A tyrosine sits on the exposed edge of a β-sheet, with a second tyrosine and the lysines of a helix nearby. This site belongs to the target, an HTH luxR-type domain-containing protein from Alkalicoccus.

Target sequence: MRVLIGVNHALMRYGLIQLIKDVHEVEYIVTAESKEEVLKALRKYPFDYLFIHEAIPGALNFSSIVQEGEPELHIVFIAESSVNEMKQRVSVVQESMDIDSWMRALTRIMKGERIRRSAVQEELEMAGGLSSRETEVFQLKLEGYSVRDSARFLGIKSKTVENHRRNISKKLHLKSNKDWIKKGRELGYL

The starting minibinder, 63 residues long: GLILLTMSGGHYRLEVIYVDADGRERVELFFDADNPDGDPEVDAALDRAFRAAERRVEELARQ

Backbone model:
Amino acid sequence: MRVLIGVNHALMRYGLIQLIKDVHEVEYIVTAESKEEVLKALRKYPFDYLFIHEAIPGALNFSSIVQEGEPELHIVFIAESSVNEMKQRVSVVQESMDIDSWMRALTRIMKGERIRRSAVQEELEMAGGLSSRETEVFQLKLEGYSVRDSARFLGIKSKTVENHRRNISKKLHLKSNKDWIKKGRELGYL
Amino acid sequence: GLILLTMSGGHYRLEVIYVDADGRERVELFFDADNPDGDPEVDAALDRAFRAAERRVEELARQ
């Protein structure tokens, strides 16, 4: 297994190297401290995984880094806060996870699983019984999207978005806009 | 054995890390140089060092 680590924080970099070694046999690890170094490494060596922190310095856009990687490259974003955007080739993990959560996440990732939801989103789905689509509609409403704009963004009908919002309210016992905002804050969307 | 390449501000450090027969972690240095400007001769030296690190890991796997 061939791993690229784009993390500027030295202790996190060291800790991540040790955890990855404990989860799976690793052929090589390359570490980089900027987006430019990450891109240079991607051009020079093949990789199976890229772990990259959202706060890594550099002038490049993350889209340039994603485009440079081969289609099979599994990109893992390390986020300081909730991440609202999900992409096909990207897993998301929270920087603040405890060691047990890190080991479980790494085990899933290195078996080929894409973790497209934060631990908070997974807890919401487990506790509230929300489907993946309902979770997306919940996030869009908290971001200020109207029913119409949510429907356009998701490629579905406005009536379907309305039904999802009704089901969310029912499942999470949300009776007012105040309840929606409070729940969003409890779950780290706001 | 593990090959570790650390890139930091144009500095390159290449190490092979393995656990010896006594269960102790050992580190062997294969390359340690600045190349912020991308000098092709230094890049070629890094490539040679990386190949040597790969051979060293293969040797360690046979022991």

All structures and outcomes here are computed, and none has been checked in the laboratory.

The binder's first strand extends the target's sheet, with I3, L5 and M7 making backbone hydrogen bonds to target E27, I29 and T31. Its helix faces target Y28, K44 and Y45. Mutations always refer to the binder, and each variant is built from, and compared with, the best design so far.

What do G10→M, E25→D and L46→Y do together? G10 grazes target E37, E25 forms a salt bridge with target K21, and L46 brushes target K44 and Y45. Predicted binding is greatly reduced. No reliable bound arrangement emerges, so contacts cannot identify the cause.

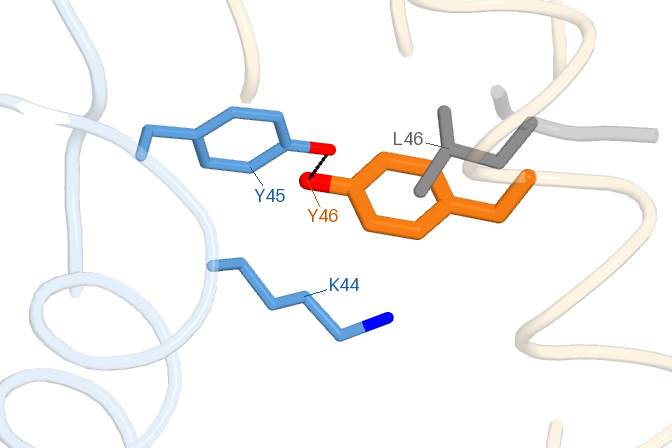
L46→Y beside target K44 and Y45, with the old side chain gray, the new one orange and target residues blue. Here and below, any dashes link polar atoms that lie close in one sampled model; the text counts only contacts that most of the models share.

How does V19→T fare? V19, on the second strand, has no lasting contact with the target. Predicted binding is essentially unchanged. Threonine also stays clear, which probably explains the result, although binder G10 gains a backbone hydrogen bond to target E37.

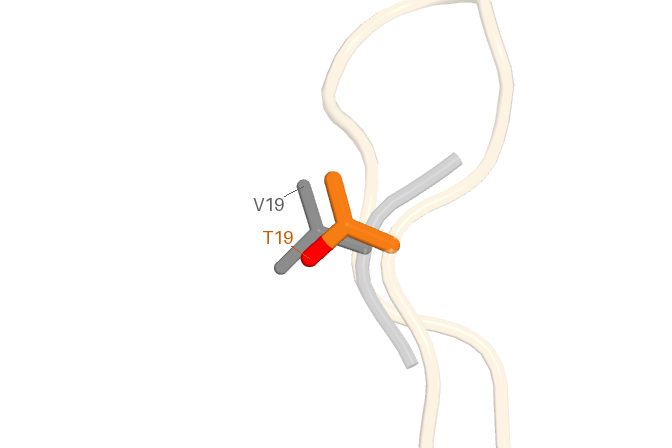
V19→T, with no target residue close enough to show.

What about F50→L in the helix, where phenylalanine rests against target Y28 and Y45? Expected affinity stays about level. Leucine keeps only Y45, and the salt bridge to target K44 passes from binder D47 to D43. A smaller hydrophobic side chain seems tolerable here.

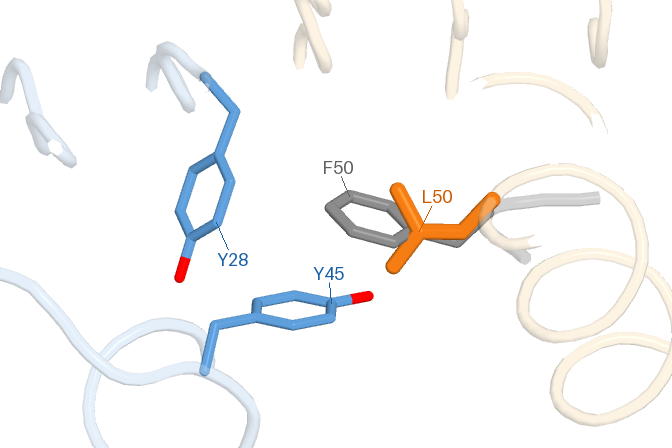
F50→L with target Y28 and Y45.

And F50→Y, which adds a hydroxyl to the ring touching those tyrosines? This is predicted to weaken binding. Y50 merely skims target Y28 and loses Y45, perhaps because its polar tip fits this patch poorly.

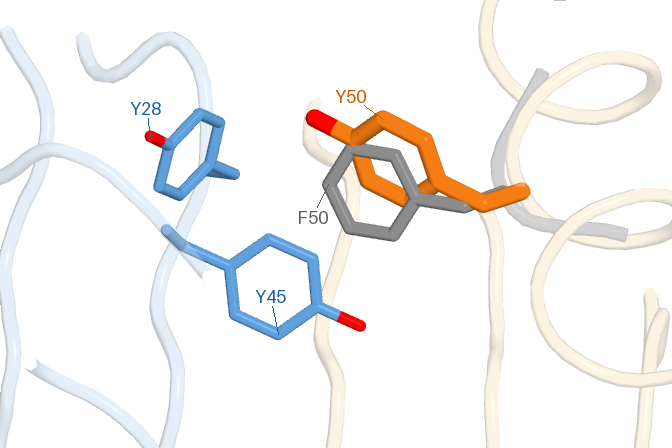
F50→Y with target Y28 and Y45.

What follows from L2→W? Near the start of the first strand, L2 lies against target K21, V26, Y28 and I29. Predicted binding is improved, and W2 is carried forward. It keeps all these partners except Y28, while binder G10 gains a backbone hydrogen bond to target E37. The broad ring may cover the nonpolar surface, including the lysine's carbon chain, more fully.

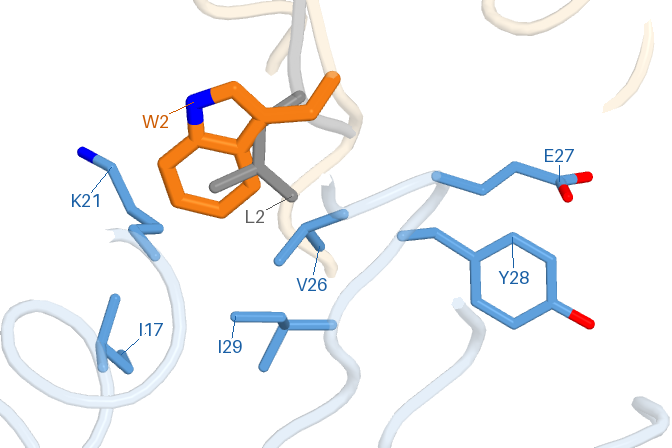
L2→W among target I17, K21, V26, Y28 and I29.

How do I3→Y, G38→D and F50→W combine? The I3 side chain touches target Y28, loop residue G38 has no regular partner, and F50 meets target Y28 and Y45. The trio is expected to enhance affinity and joins W2 in the best design so far. Y3 adds packing against target E27, D38 forms a salt bridge with target K40, and W50 also reaches target V30. Wider aromatic coverage and charge pairing could both help, but their shares cannot be separated.

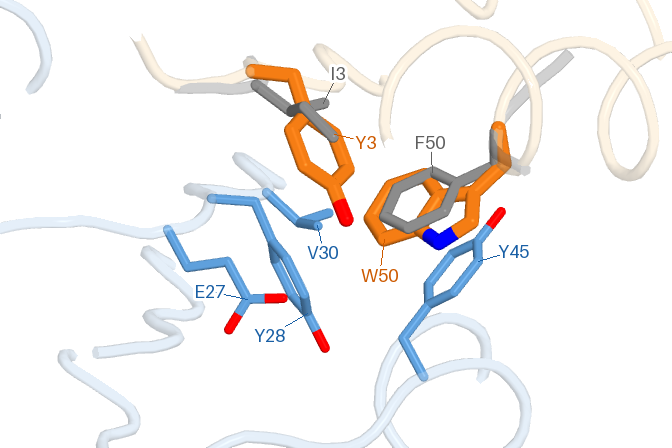
I3→Y and F50→W with target E27, Y28, V30 and Y45.

What happens with L5→G, in the middle of the paired strand? Leucine's side chain nestles against target V30 and Y45. Predicted binding is reduced. Glycine retains the backbone hydrogen bonds to target I29 and T31 but loses that packing, suggesting that the side chain contributes beyond strand pairing.

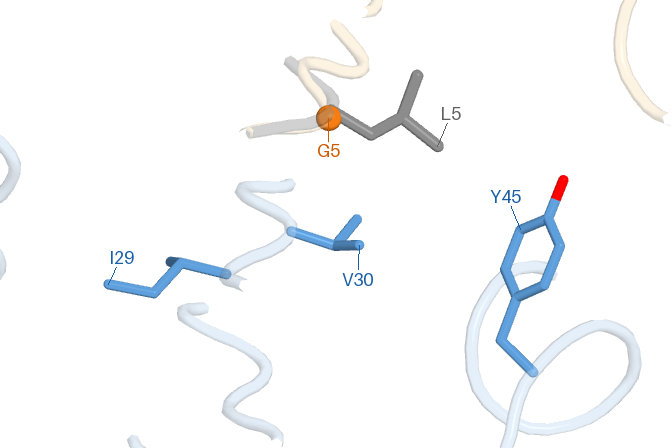
L5→G with target I29, V30 and Y45.

Where do Y3→V, W50→F and A52→R lead? Y3 leans on target E27 and Y28, W50 covers target Y28, V30 and Y45, and A52 lies outside the interface. The variant is predicted to weaken binding. V3 loses the E27 packing, F50 loses V30, and R52 finds no target partner. The smaller side chains at 3 and 50 are plausible causes, though neither is isolated.

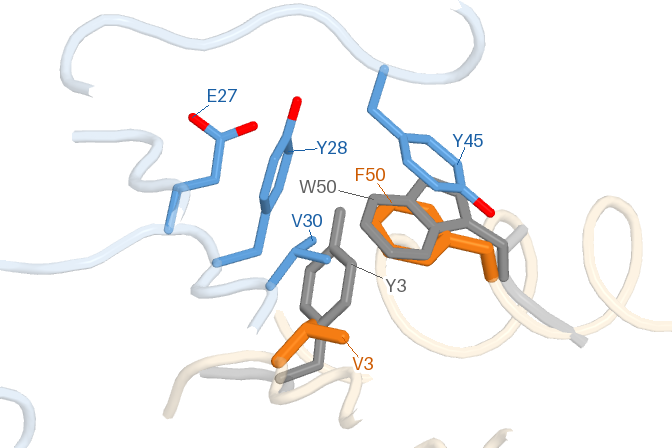
Y3→V and W50→F with target E27, Y28, V30 and Y45.

Does L4→Y make a difference? This strand leucine contacts target I29. Predicted binding is about the same, and L4 stays. Tyrosine additionally reaches target I17 and T31, so touching more residues does not guarantee a benefit.

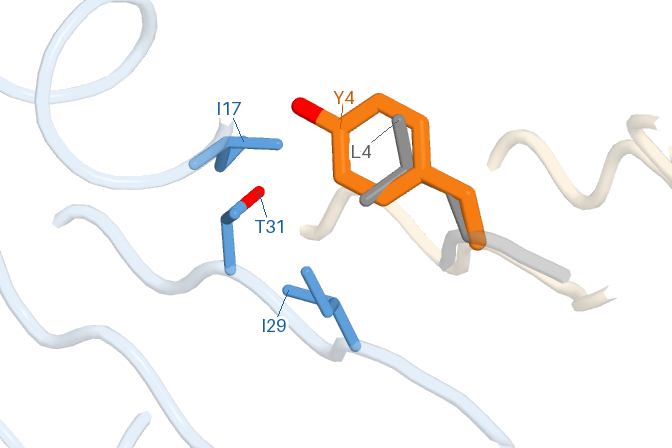
L4→Y with target I17, I29 and T31.

What is the effect of Y3→F, T6→D and Y12→N? Y3 rests on target E27 and Y28, while T6 and Y12 lightly touch target T31 and K40, respectively. Expected affinity falls sharply. D6 hydrogen-bonds to T31, but F3 loses the E27 packing and N12 leaves K40. Binder M7 also loses target E37, and binder S8 trades its hydrogen bond to target E33 for simple packing. Together, these losses may outweigh the new bond.

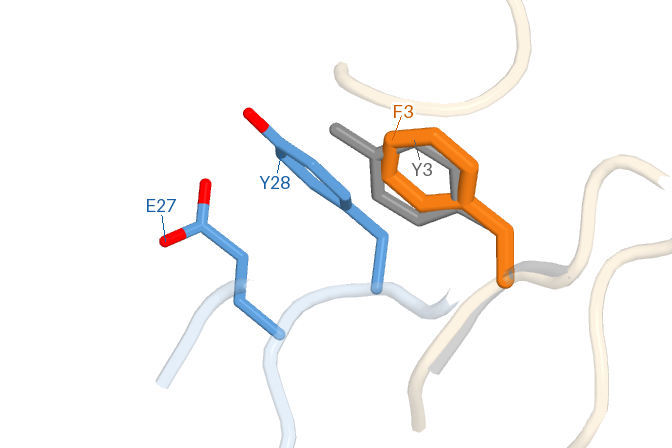
Y3→F with target E27 and Y28.

How about S8→N, L46→I and E54→V? S8 hydrogen-bonds to target E33, L46 grazes target K44 and Y45, and E54 sits near the like-charged target E27. The combination is predicted to weaken binding greatly. N8 touches E33 without the hydrogen bond, I46 only brushes Y45, and V54 leaves the interface. The lost bond may matter, as may placing two β-branched residues in a helix, which they tend to destabilize.

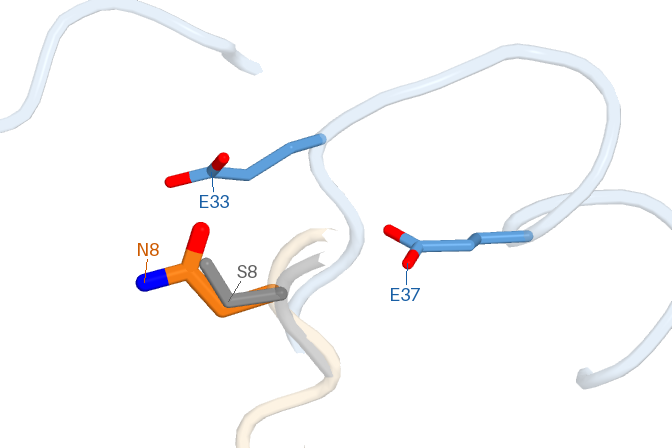
S8→N with target E33 and E37.

What comes of Y3→V, D38→E and D47→N? Y3 lies against target E27 and Y28, while D38 and D47 form salt bridges with target K40 and K44, respectively. Predicted binding is reduced. E38 preserves its bridge, but neutral N47 cannot; V3 loses the E27 packing, and binder M7 slips off K40. Poorer packing and charge pairing may both contribute.

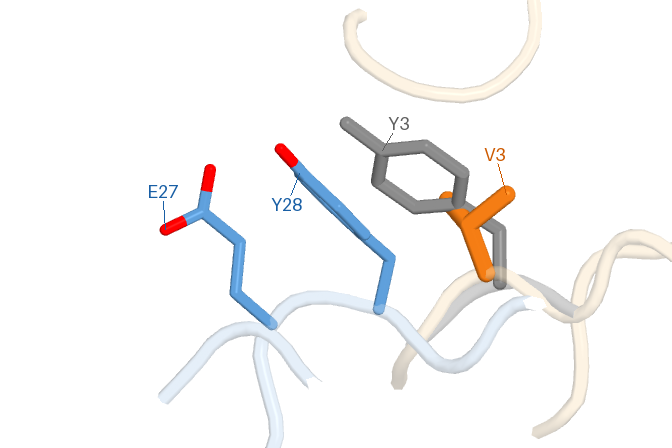
Y3→V with target E27 and Y28.

What if W2→L and Y3→I restore two starting residues, alongside D43→E? W2 touches target K21, V26 and I29, Y3 touches target E27 and Y28, and D43 pairs with target K44. These mutations are expected to reduce affinity. L2 regains Y28, E43 bridges both target K40 and K44, and binder L46 settles against K44, while I3 loses the E27 packing. The gains apparently fail to replace the two aromatic side chains.

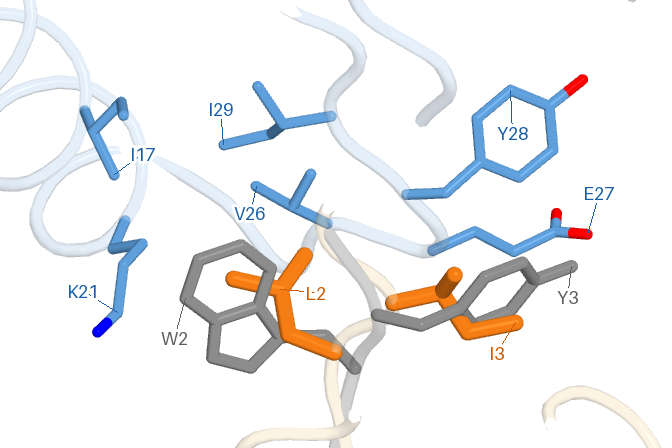
W2→L and Y3→I with target K21, V26, E27, Y28 and I29.

How does the interface respond to L5→V, shortening the side chain that meets target V30 and Y45? Predicted binding is greatly reduced. Valine keeps the backbone bonds and V30 but misses Y45, and binder D47 loses its bridge to target K44. Leucine's reach seems important, yet size alone cannot explain why valine fares worse than glycine; the lost bridge may play a part.

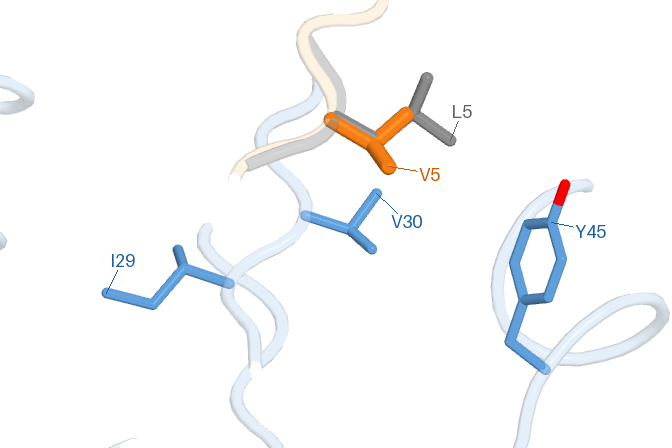
L5→V with target I29, V30 and Y45.

What do L5→Y, G9→E and W50→Y bring? L5 and W50 share target V30 and Y45, W50 also meets target Y28, and G9's backbone hydrogen-bonds to target E37. Expected affinity drops steeply. The complex is too uncertain to interpret, though tyrosine at 50 is also unfavorable on its own in the starting design.

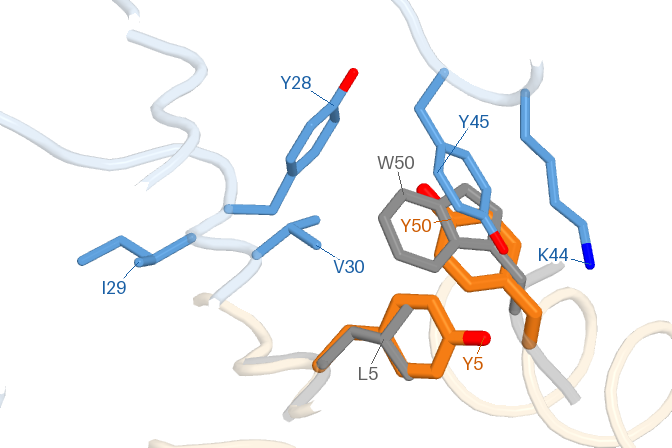
L5→Y and W50→Y with target Y28, I29, V30, K44 and Y45.

How do W2→F, D43→A and D47→G fare? W2 covers target K21, V26 and I29, and both aspartates pair with target K44. They are predicted to weaken binding. F2 keeps those partners and, like binder L4, gains target I17, but A43 and G47 lose their bridges. Binder D37 now pairs with target K40 and K44, while binder M7 and D38 lose K40. This rearrangement may compensate incompletely, and glycine may loosen the helix.

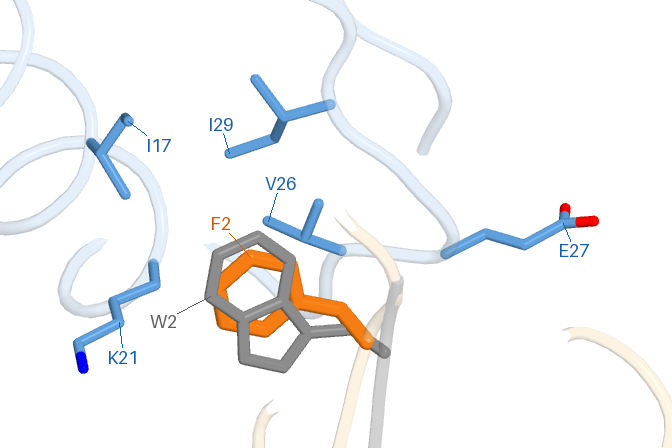
W2→F with target I17, K21, V26, E27 and I29.

The best design overall carries L2→W, I3→Y, G38→D and F50→W. Its interface is confidently modelled, and predicted binding is greatly improved over the start.

Final sequence: GWYLLTMSGGHYRLEVIYVDADGRERVELFFDADNPDDDPEVDAALDRAWRAAERRVEELARQ

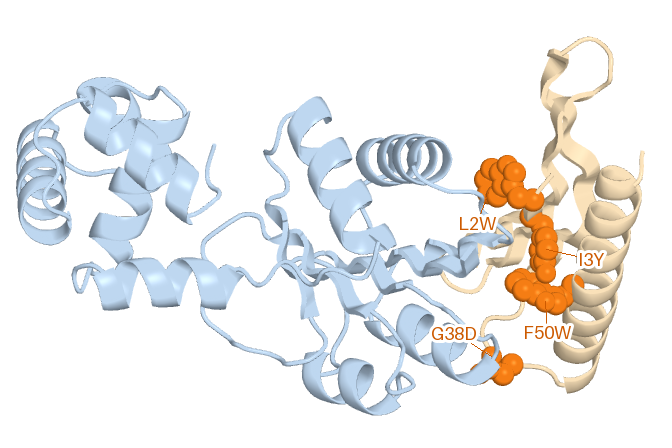
The final complex, with the target pale blue, the binder pale orange and the mutated side chains as orange spheres.

The predictions favor a binder strand that pairs with target E27, I29 and T31 through positions 3, 5 and 7 while covering the neighboring side chains. The clearest preferences are tryptophan at 2, against target K21, V26 and I29, and leucine at 5, reaching target V30 and Y45. Tyrosine at 3 and tryptophan at 50 around target Y28, with aspartate at 38 facing target K40, are supported as a group.

Combined mutations also suggest keeping acidic residues at 43 and 47 opposite target K44, serine at 8 for target E33, and glycines at 9 and 10 beside target E37. The predictions argue against shrinking position 5, placing tyrosine at 50, or stripping negative charge from the helix where it faces the target's lysines.